# Mutating a minibinder against a Flavobacteriales DUF5675 protein

An arginine flanked by two glutamates marks this site on the target, a DUF5675 domain-containing protein from Flavobacteriales. All structures and effects on binding described here are computed, not measured.

Target sequence: MELQLLRTYMSKGTNGRLYHDGRELCKCIELGWHKNAKQRSCVPEGEYRLSKRYSSRHGWHFQLMDVPGRSLILVHPANCAERELLGCIAPVTGHTGEGRGYSSRLAMQKLKDLLFPIMDQGHIVKLLISS

Starting binder, 94 residues: RELTDEEEDEVILDAHDLFLDYMEAQGLYDDIRKTYMKLDKTEQDGDIYIFKFYFYVVFEDGSRALYFGKFLFDYRNDGDDLKLLEIYLVSRSR

Structure prediction before any mutation:
Amino acid sequence: MELQLLRTYMSKGTNGRLYHDGRELCKCIELGWHKNAKQRSCVPEGEYRLSKRYSSRHGWHFQLMDVPGRSLILVHPANCAERELLGCIAPVTGHTGEGRGYSSRLAMQKLKDLLFPIMDQGHIVKLLISS
Amino acid sequence: RELTDEEEDEVILDAHDLFLDYMEAQGLYDDIRKTYMKLDKTEQDGDIYIFKFYFYVVFEDGSRALYFGKFLFDYRNDGDDLKLLEIYLVSRSR
Repeated sequence: MELQLLRTYMSKGTNGRLYHDGRELCKCIELGWHKNAKQRSCVPEGEYRLSKRYSSRHGWHFQLMDVPGRSLILVHPANCAERELLGCIAPVTGHTGEGRGYSSRLAMQKLKDLLFPIMDQGHIVKLLISS
Repeated sequence: RELTDEEEDEVILDAHDLFLDYMEAQGLYDDIRKTYMKLDKTEQDGDIYIFKFYFYVVFEDGSRALYFGKFLFDYRNDGDDLKLLEIYLVSRSR
């Protein structure tokens, strides 16, 4: 299964649209592109396998595997990238500004409802990030 | 022992979350436009680690603040969480 994240790079962040089978599932927000610098940049464009991950702060969520020069790049809820993200990706219901959105927890739940059954059956889920 | 890159990044993520919780408790969370952080120092005694961070904040009104935070992790027990020891405001300026 493959998801497509189509980015638009902006000054205060990166706004994205997330697709499956040509249908938009939700929006995303990320930090702006700063040459893959740790904590400051969104991750490079490319294709990444997603895995399930748990933490006490975020519960069940997703991790991007094998990101060049980065570790622990997650998909988790957030409504403001520059406040809350250190390079992770946050699904949002809609955008409110550059790197900002609303109802991220609802968008996150929508992704979990779609992807967790597929992952639990042992199927590979990939995220293609492009602009 | 030395931490893996993933263990260090987990500390960074957890410290950032604890910092934002502190800022929310101070009534300042919604005033934050941007944060970033720098690991200042790691002190180690066996599997017990003290992590010291600076947190840089730009507020929505354009003012800036520097905070210091001190955190403990005890790797002797699987499943332990990063523990907040202290956070304090170092300076605030415009």

That arginine is target R83, in a helical stretch with E82 and E84. The binder meets the trio through its first helix, the following loop and its first strand. The same binder helix also lies against target L72, L86, R53 and R57. Every mutation is made in the binder and compared with the running best, initially the starting design.

## V57A

Binder V57, in the second strand, has no steady contact with the target. The V57A mutant shows better predicted binding and becomes the running best. Alanine makes no steady contact either, so the interface offers no explanation.

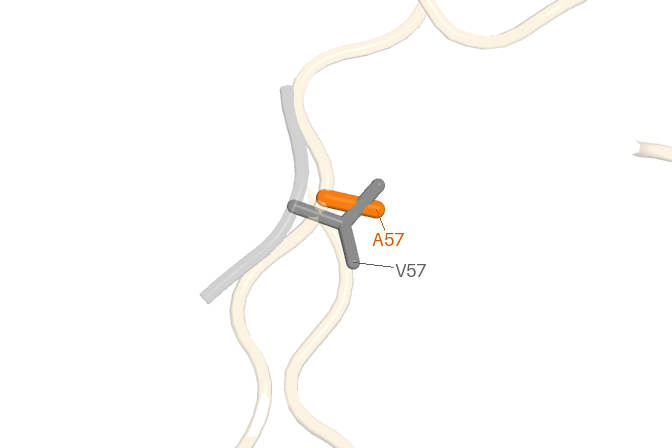
V57A, with no target residue close enough to draw; close-ups show the old side chain in gray, the new in orange and target residues in blue. The close-ups each come from a single predicted structure, whose polar contacts are dashed; the text counts only contacts that most of the models share.

## K34N

Binder K34, in the first strand, rests against target E82. The binder bearing K34N is predicted to stick far worse than the running best. Asparagine still touches E82, but neighboring binder R33 loses its salt bridge to that glutamate. A long, positive side chain probably suits this acidic spot better than a short, neutral one.

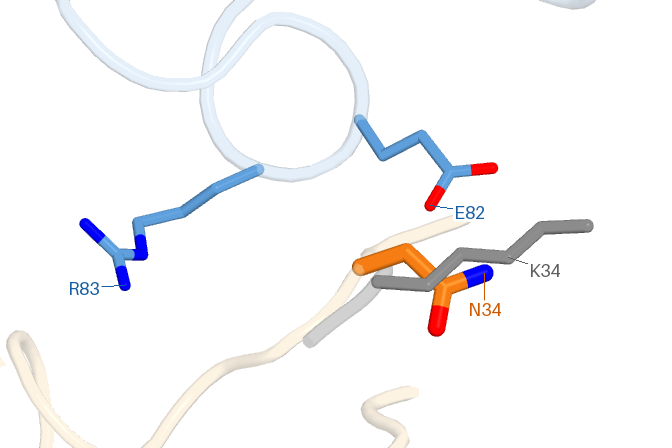
K34N with target E82 and R83.

## E60Y

Binder E60 forms a salt bridge from a loop to target R100. With E60Y, affinity is expected to hold steady, and the mutation is not kept. Tyrosine only grazes R100, suggesting that the bridge contributes little.

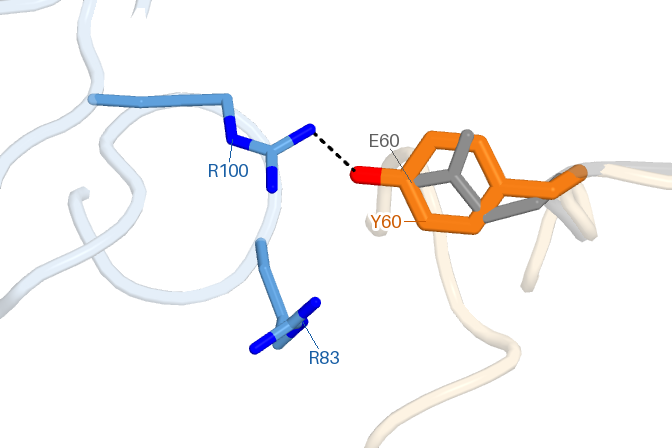
E60Y with target R83 and R100.

## L13F

Binder L13, in the first helix, sits against target L72 and L86. The L13F mutant is modelled as roughly on par with the running best, which stays. The ring reaches target H58, L72, L74 and H76, while contact with L86 lapses and binder D17 comes away from target R57. Gains and losses may cancel.

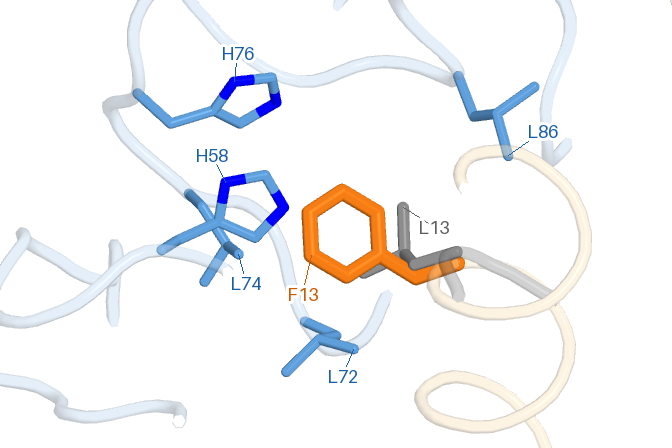
L13F with target H58, L72, L74, H76 and L86.

## D9L

Binder D9, also in the first helix, hydrogen-bonds to target S71 and touches L72. Predicted binding with D9L worsens. Leucine lies against both residues but cannot hydrogen-bond through its side chain, so this position seems to prefer a polar group.

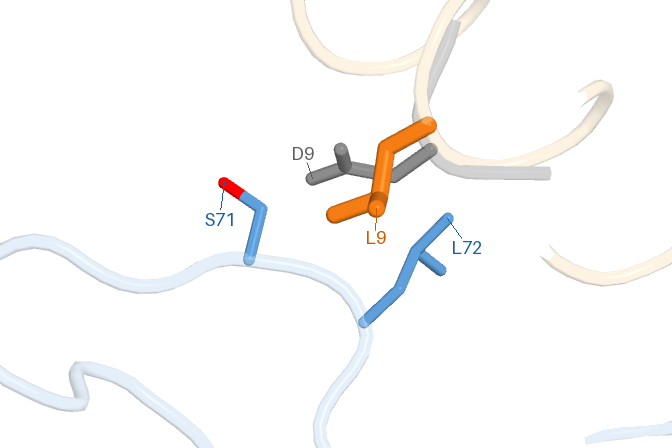
D9L with target S71 and L72.

## T35E/E60Q

Binder T35, in the first strand, pairs backbone to backbone with target E82 and hydrogen-bonds to the backbone of R83; binder E60 pairs with target R100. The model gives impaired binding for T35E/E60Q. The backbone pairing survives, but the R83 bond goes, as do the salt bridges from binder positions 33 and 60. Placing a glutamate beside E82 is a plausible cause, though neither mutation is tested alone.

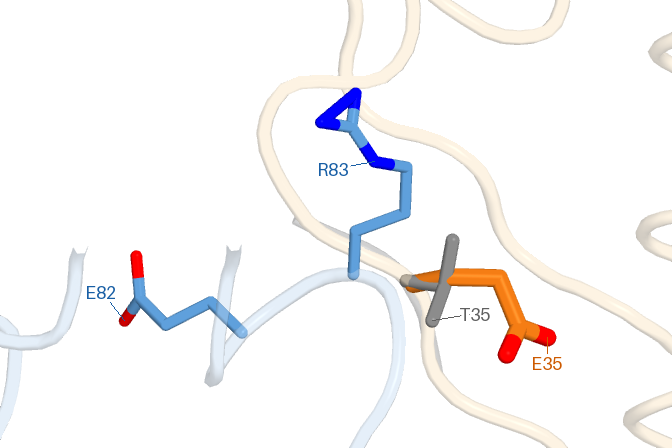
T35E with target E82 and R83.

## K34H

Histidine now replaces binder K34, the lysine resting on target E82. The K34H mutant shows far poorer predicted binding. As with asparagine, contact with E82 remains while binder R33 loses its bridge. Both replacements are shorter and largely uncharged, which supports a need for lysine's reach or charge.

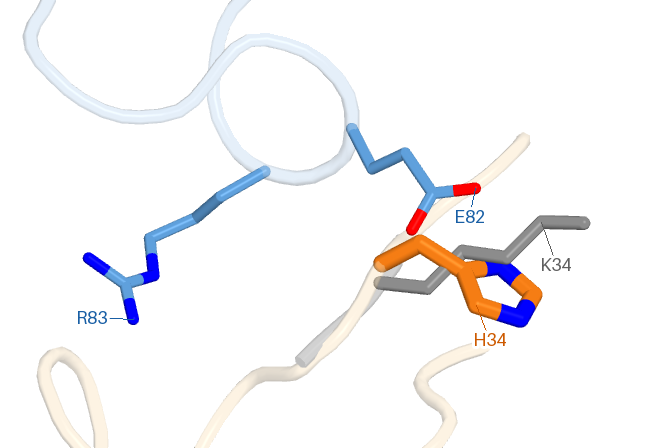
K34H with target E82 and R83.

## L18I

Binder L18, in the first helix, only brushes target R57. The binder bearing L18I is predicted to stick about as well as the running best and is not adopted. Isoleucine has no steady target contact, and there was apparently little to lose.

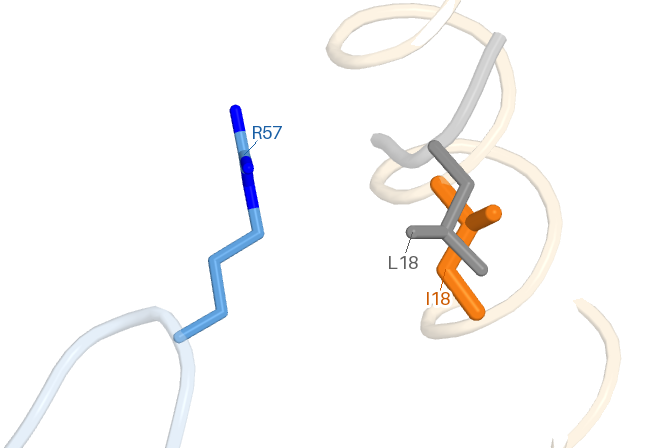
L18I with target R57.

## L18V/L20F

Binder L18 is marginal to target R57, whereas L20, on the same helix, leans on target E84. With L18V/L20F, affinity is expected to fall sharply. Valine remains marginal and phenylalanine touches both R83 and E84, but binder L13 loses target L72 and binder R33 loses its bridge to E82. The larger ring may shift the binder's seating, although the two mutations cannot be separated.

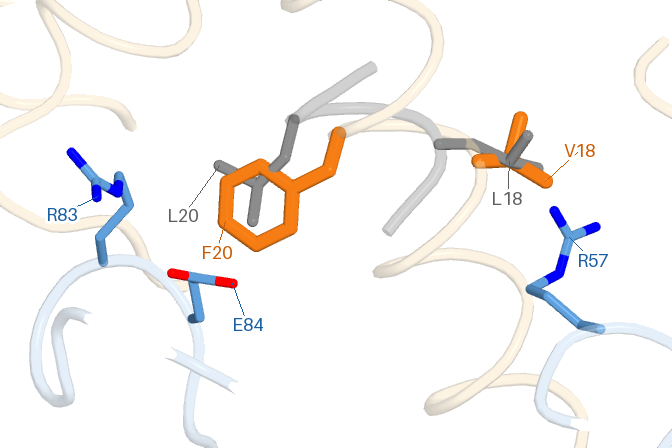
L18V/L20F with target R57, R83 and E84.

## H16Q

Binder H16 extends from the first helix to target E84 and L86. The H16Q mutant is modelled as looser than the running best. Glutamine keeps only L86, perhaps because a flexible chain fills this space less well than a flat ring.

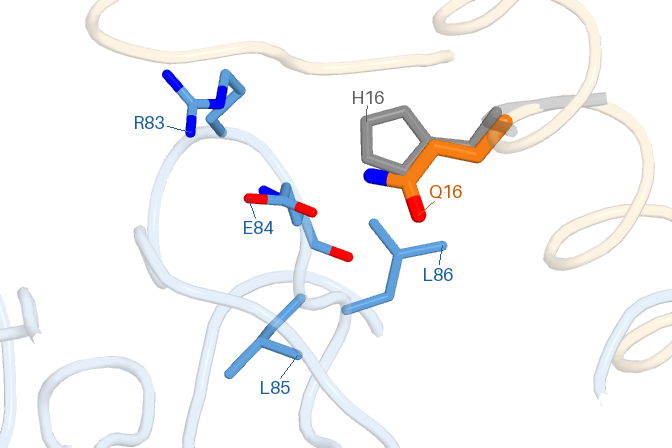
H16Q with target R83, E84, L85 and L86.

## H16R/R92S

This mutant replaces binder H16, between target E84 and L86, along with binder R92, a fourth-strand residue with no steady target contact. Predicted binding with H16R/R92S worsens. Arginine keeps both contacts and hydrogen-bonds to the E84 backbone, but binder Y29 no longer packs against E84. Histidine's compact shape may again be missed, though S92, still clear of the target, could contribute.

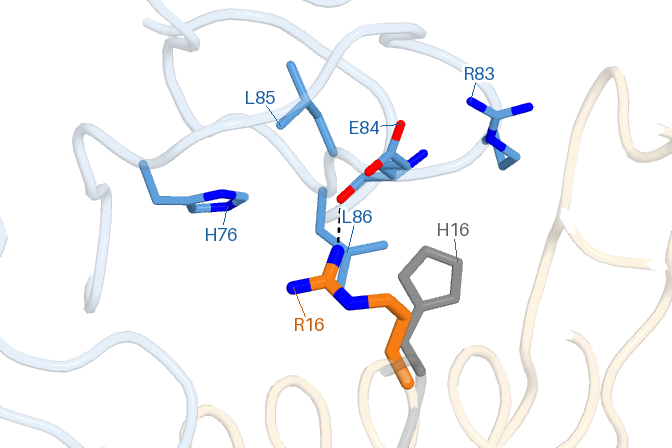
H16R with target H76, R83, E84, L85 and L86.

## E10V/Y29W

Binder E10, in the first helix, bridges to target R53 and touches L72; binder Y29, in the loop, lies against and hydrogen-bonds to target R83 and E84. The model gives essentially unaltered binding for E10V/Y29W, which is not carried forward. Valine and tryptophan keep the packing and shed the polar contacts. Those contacts may be dispensable, or the mutations may offset each other.

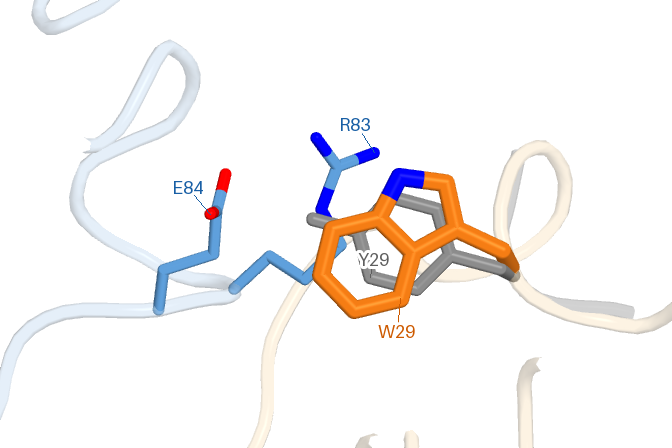
Y29W with target R83 and E84.

## E60P

Proline replaces binder E60, the partner of target R100. The E60P mutant shows about unchanged predicted binding, so the running best stands. Proline has no steady target contact, again suggesting a minor role for this bridge. Binder R33 also loses its bridge to target E82 while some packing appears elsewhere, so that loss alone may not explain the earlier declines.

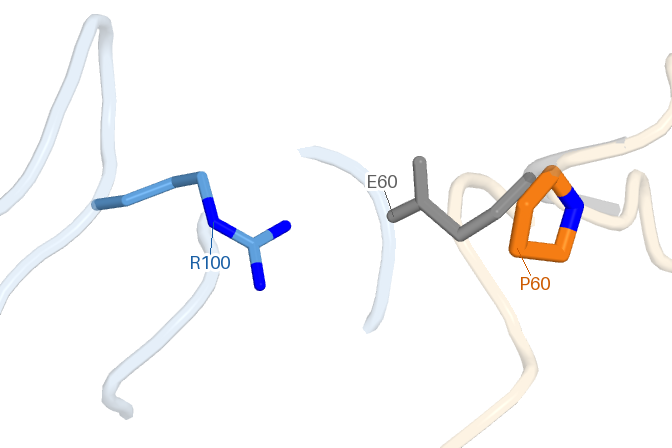
E60P with target R100.

## Y29F

Binder Y29 offers both packing and hydrogen bonds to target R83 and E84. The binder bearing Y29F is predicted to stick better and becomes the running best, now V57A/Y29F. Phenylalanine keeps the packing without the hydrogen bonds, and binder E6 gains contact with target L72. The ring against the aliphatic stems of R83 and E84 seems to be what counts, and the hydroxyl may not repay the cost of shedding water.

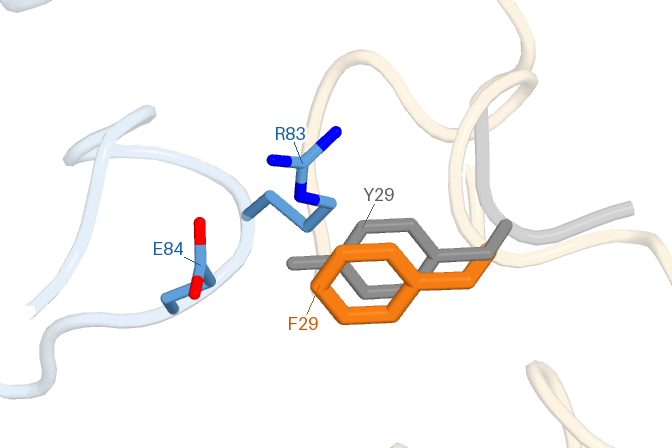
Y29F with target R83 and E84.

## L13M

In the current running best, binder L13 only skims target L74 and L86. With L13M, affinity is expected to stay about level, and leucine is retained. Methionine settles against L74. Together with L13F, this suggests a patch that accepts several hydrophobic shapes.

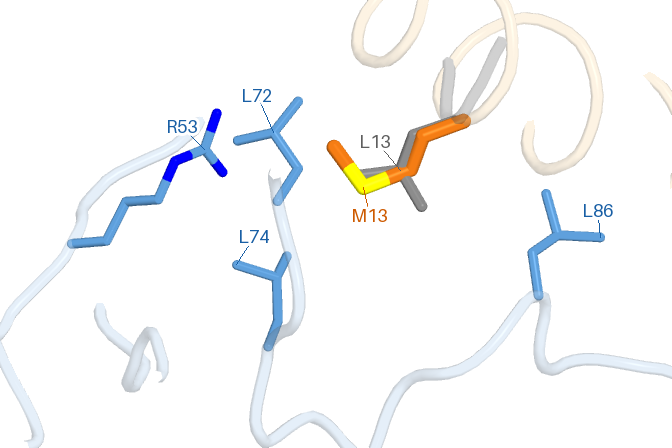
L13M with target R53, L72, L74 and L86.

## I32K

Binder I32, in the loop, lies against target R83. The I32K mutant is modelled as looser than the running best. Hydrogen bonds to R83 replace the packing and others form nearby, but binder T35 loses its backbone pairing with target E82. A positive lysine is probably a poorer neighbor for arginine than a nonpolar branch.

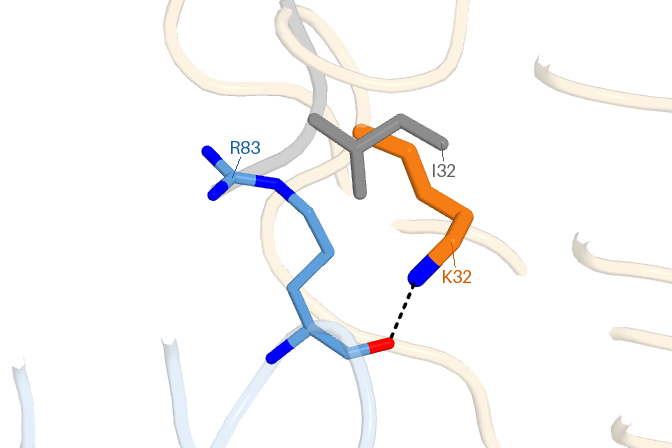
I32K with target R83.

## D9Q/D17G

Binder D9 hydrogen-bonds to target S71, while D17, farther along the helix, touches target R57 and hydrogen-bonds to H58. Predicted binding with D9Q/D17G improves, and both mutations join the running best. Glutamine hydrogen-bonds to target Q39 and lies against S71 and L72; glycine hardly reaches R57. Binder I12 gains contact with Q39, and L13 with target L86. A longer polar residue at 9 and less bulk at 17 may reseat the helix, but neither can be credited alone.

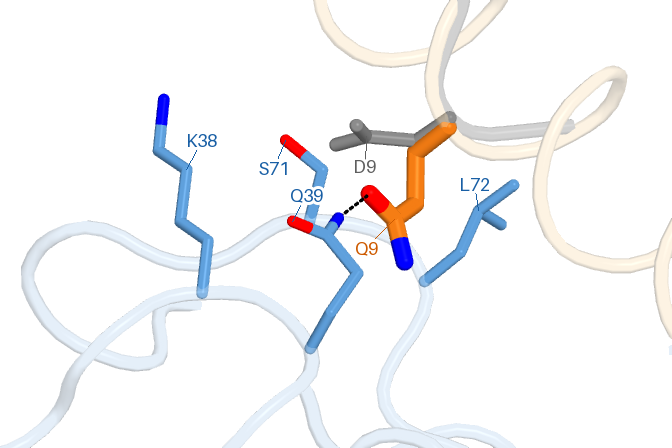
D9Q with target K38, Q39, S71 and L72.

## I12P

Binder I12, in the first helix, now rests on target Q39. The model gives impaired binding for I12P, so isoleucine stays. Proline makes only glancing contact with Q39 and L86, and binder Q9 loses its hydrogen bond to Q39. Lacking a backbone NH, proline probably distorts the helix.

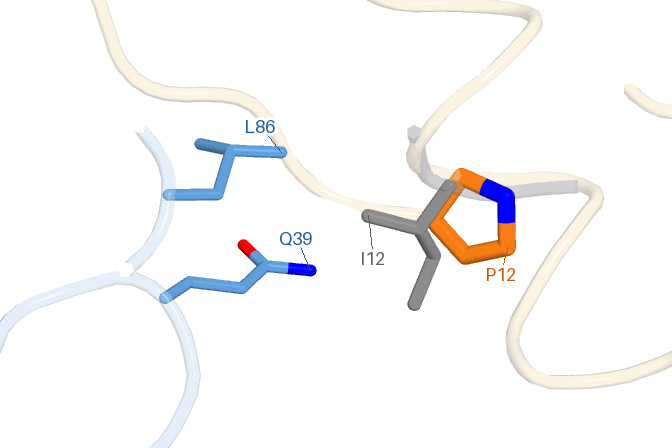
I12P with target Q39 and L86.

## What the target favors

The best design carries D9Q/D17G/Y29F/V57A. It is predicted to bind far better than the start, with a confidently modelled interface.

Final binder: RELTDEEEQEVILDAHGLFLDYMEAQGLFDDIRKTYMKLDKTEQDGDIYIFKFYFYAVFEDGSRALYFGKFLFDYRNDGDDLKLLEIYLVSRSR

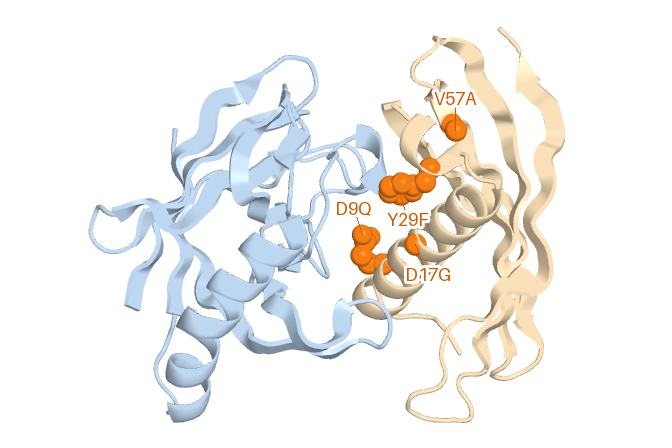
The final complex, with the target in pale blue, the binder in pale orange and side chains that differ from the start as orange spheres.

The predictions favor close packing around target E82, R83 and E84. On the binder, that means a long, positive K34 beside R33, a phenylalanine at 29, a nonpolar I32 and the compact ring of H16. L20 and T35, which bonds to the target backbone, are best retained, though the evidence for each comes from a double mutant.

Along the binder's first helix, the predictions favor a hydrogen-bonding side chain at 9, with glutamine tested only alongside G17, and isoleucine at 12 against target Q39. Position 13 accepts leucine, methionine or phenylalanine near the target's leucines. Alanine at binder 57 helps for no evident reason, while the bridge from binder E60 to target R100 appears optional.

The changes to avoid, as modelled, are shorter neutral residues at binder 34, lysine at 32, glutamine at 16, leucine at 9 and proline at 12. Glutamate at 35, phenylalanine at 20 and arginine at 16 are also suspect.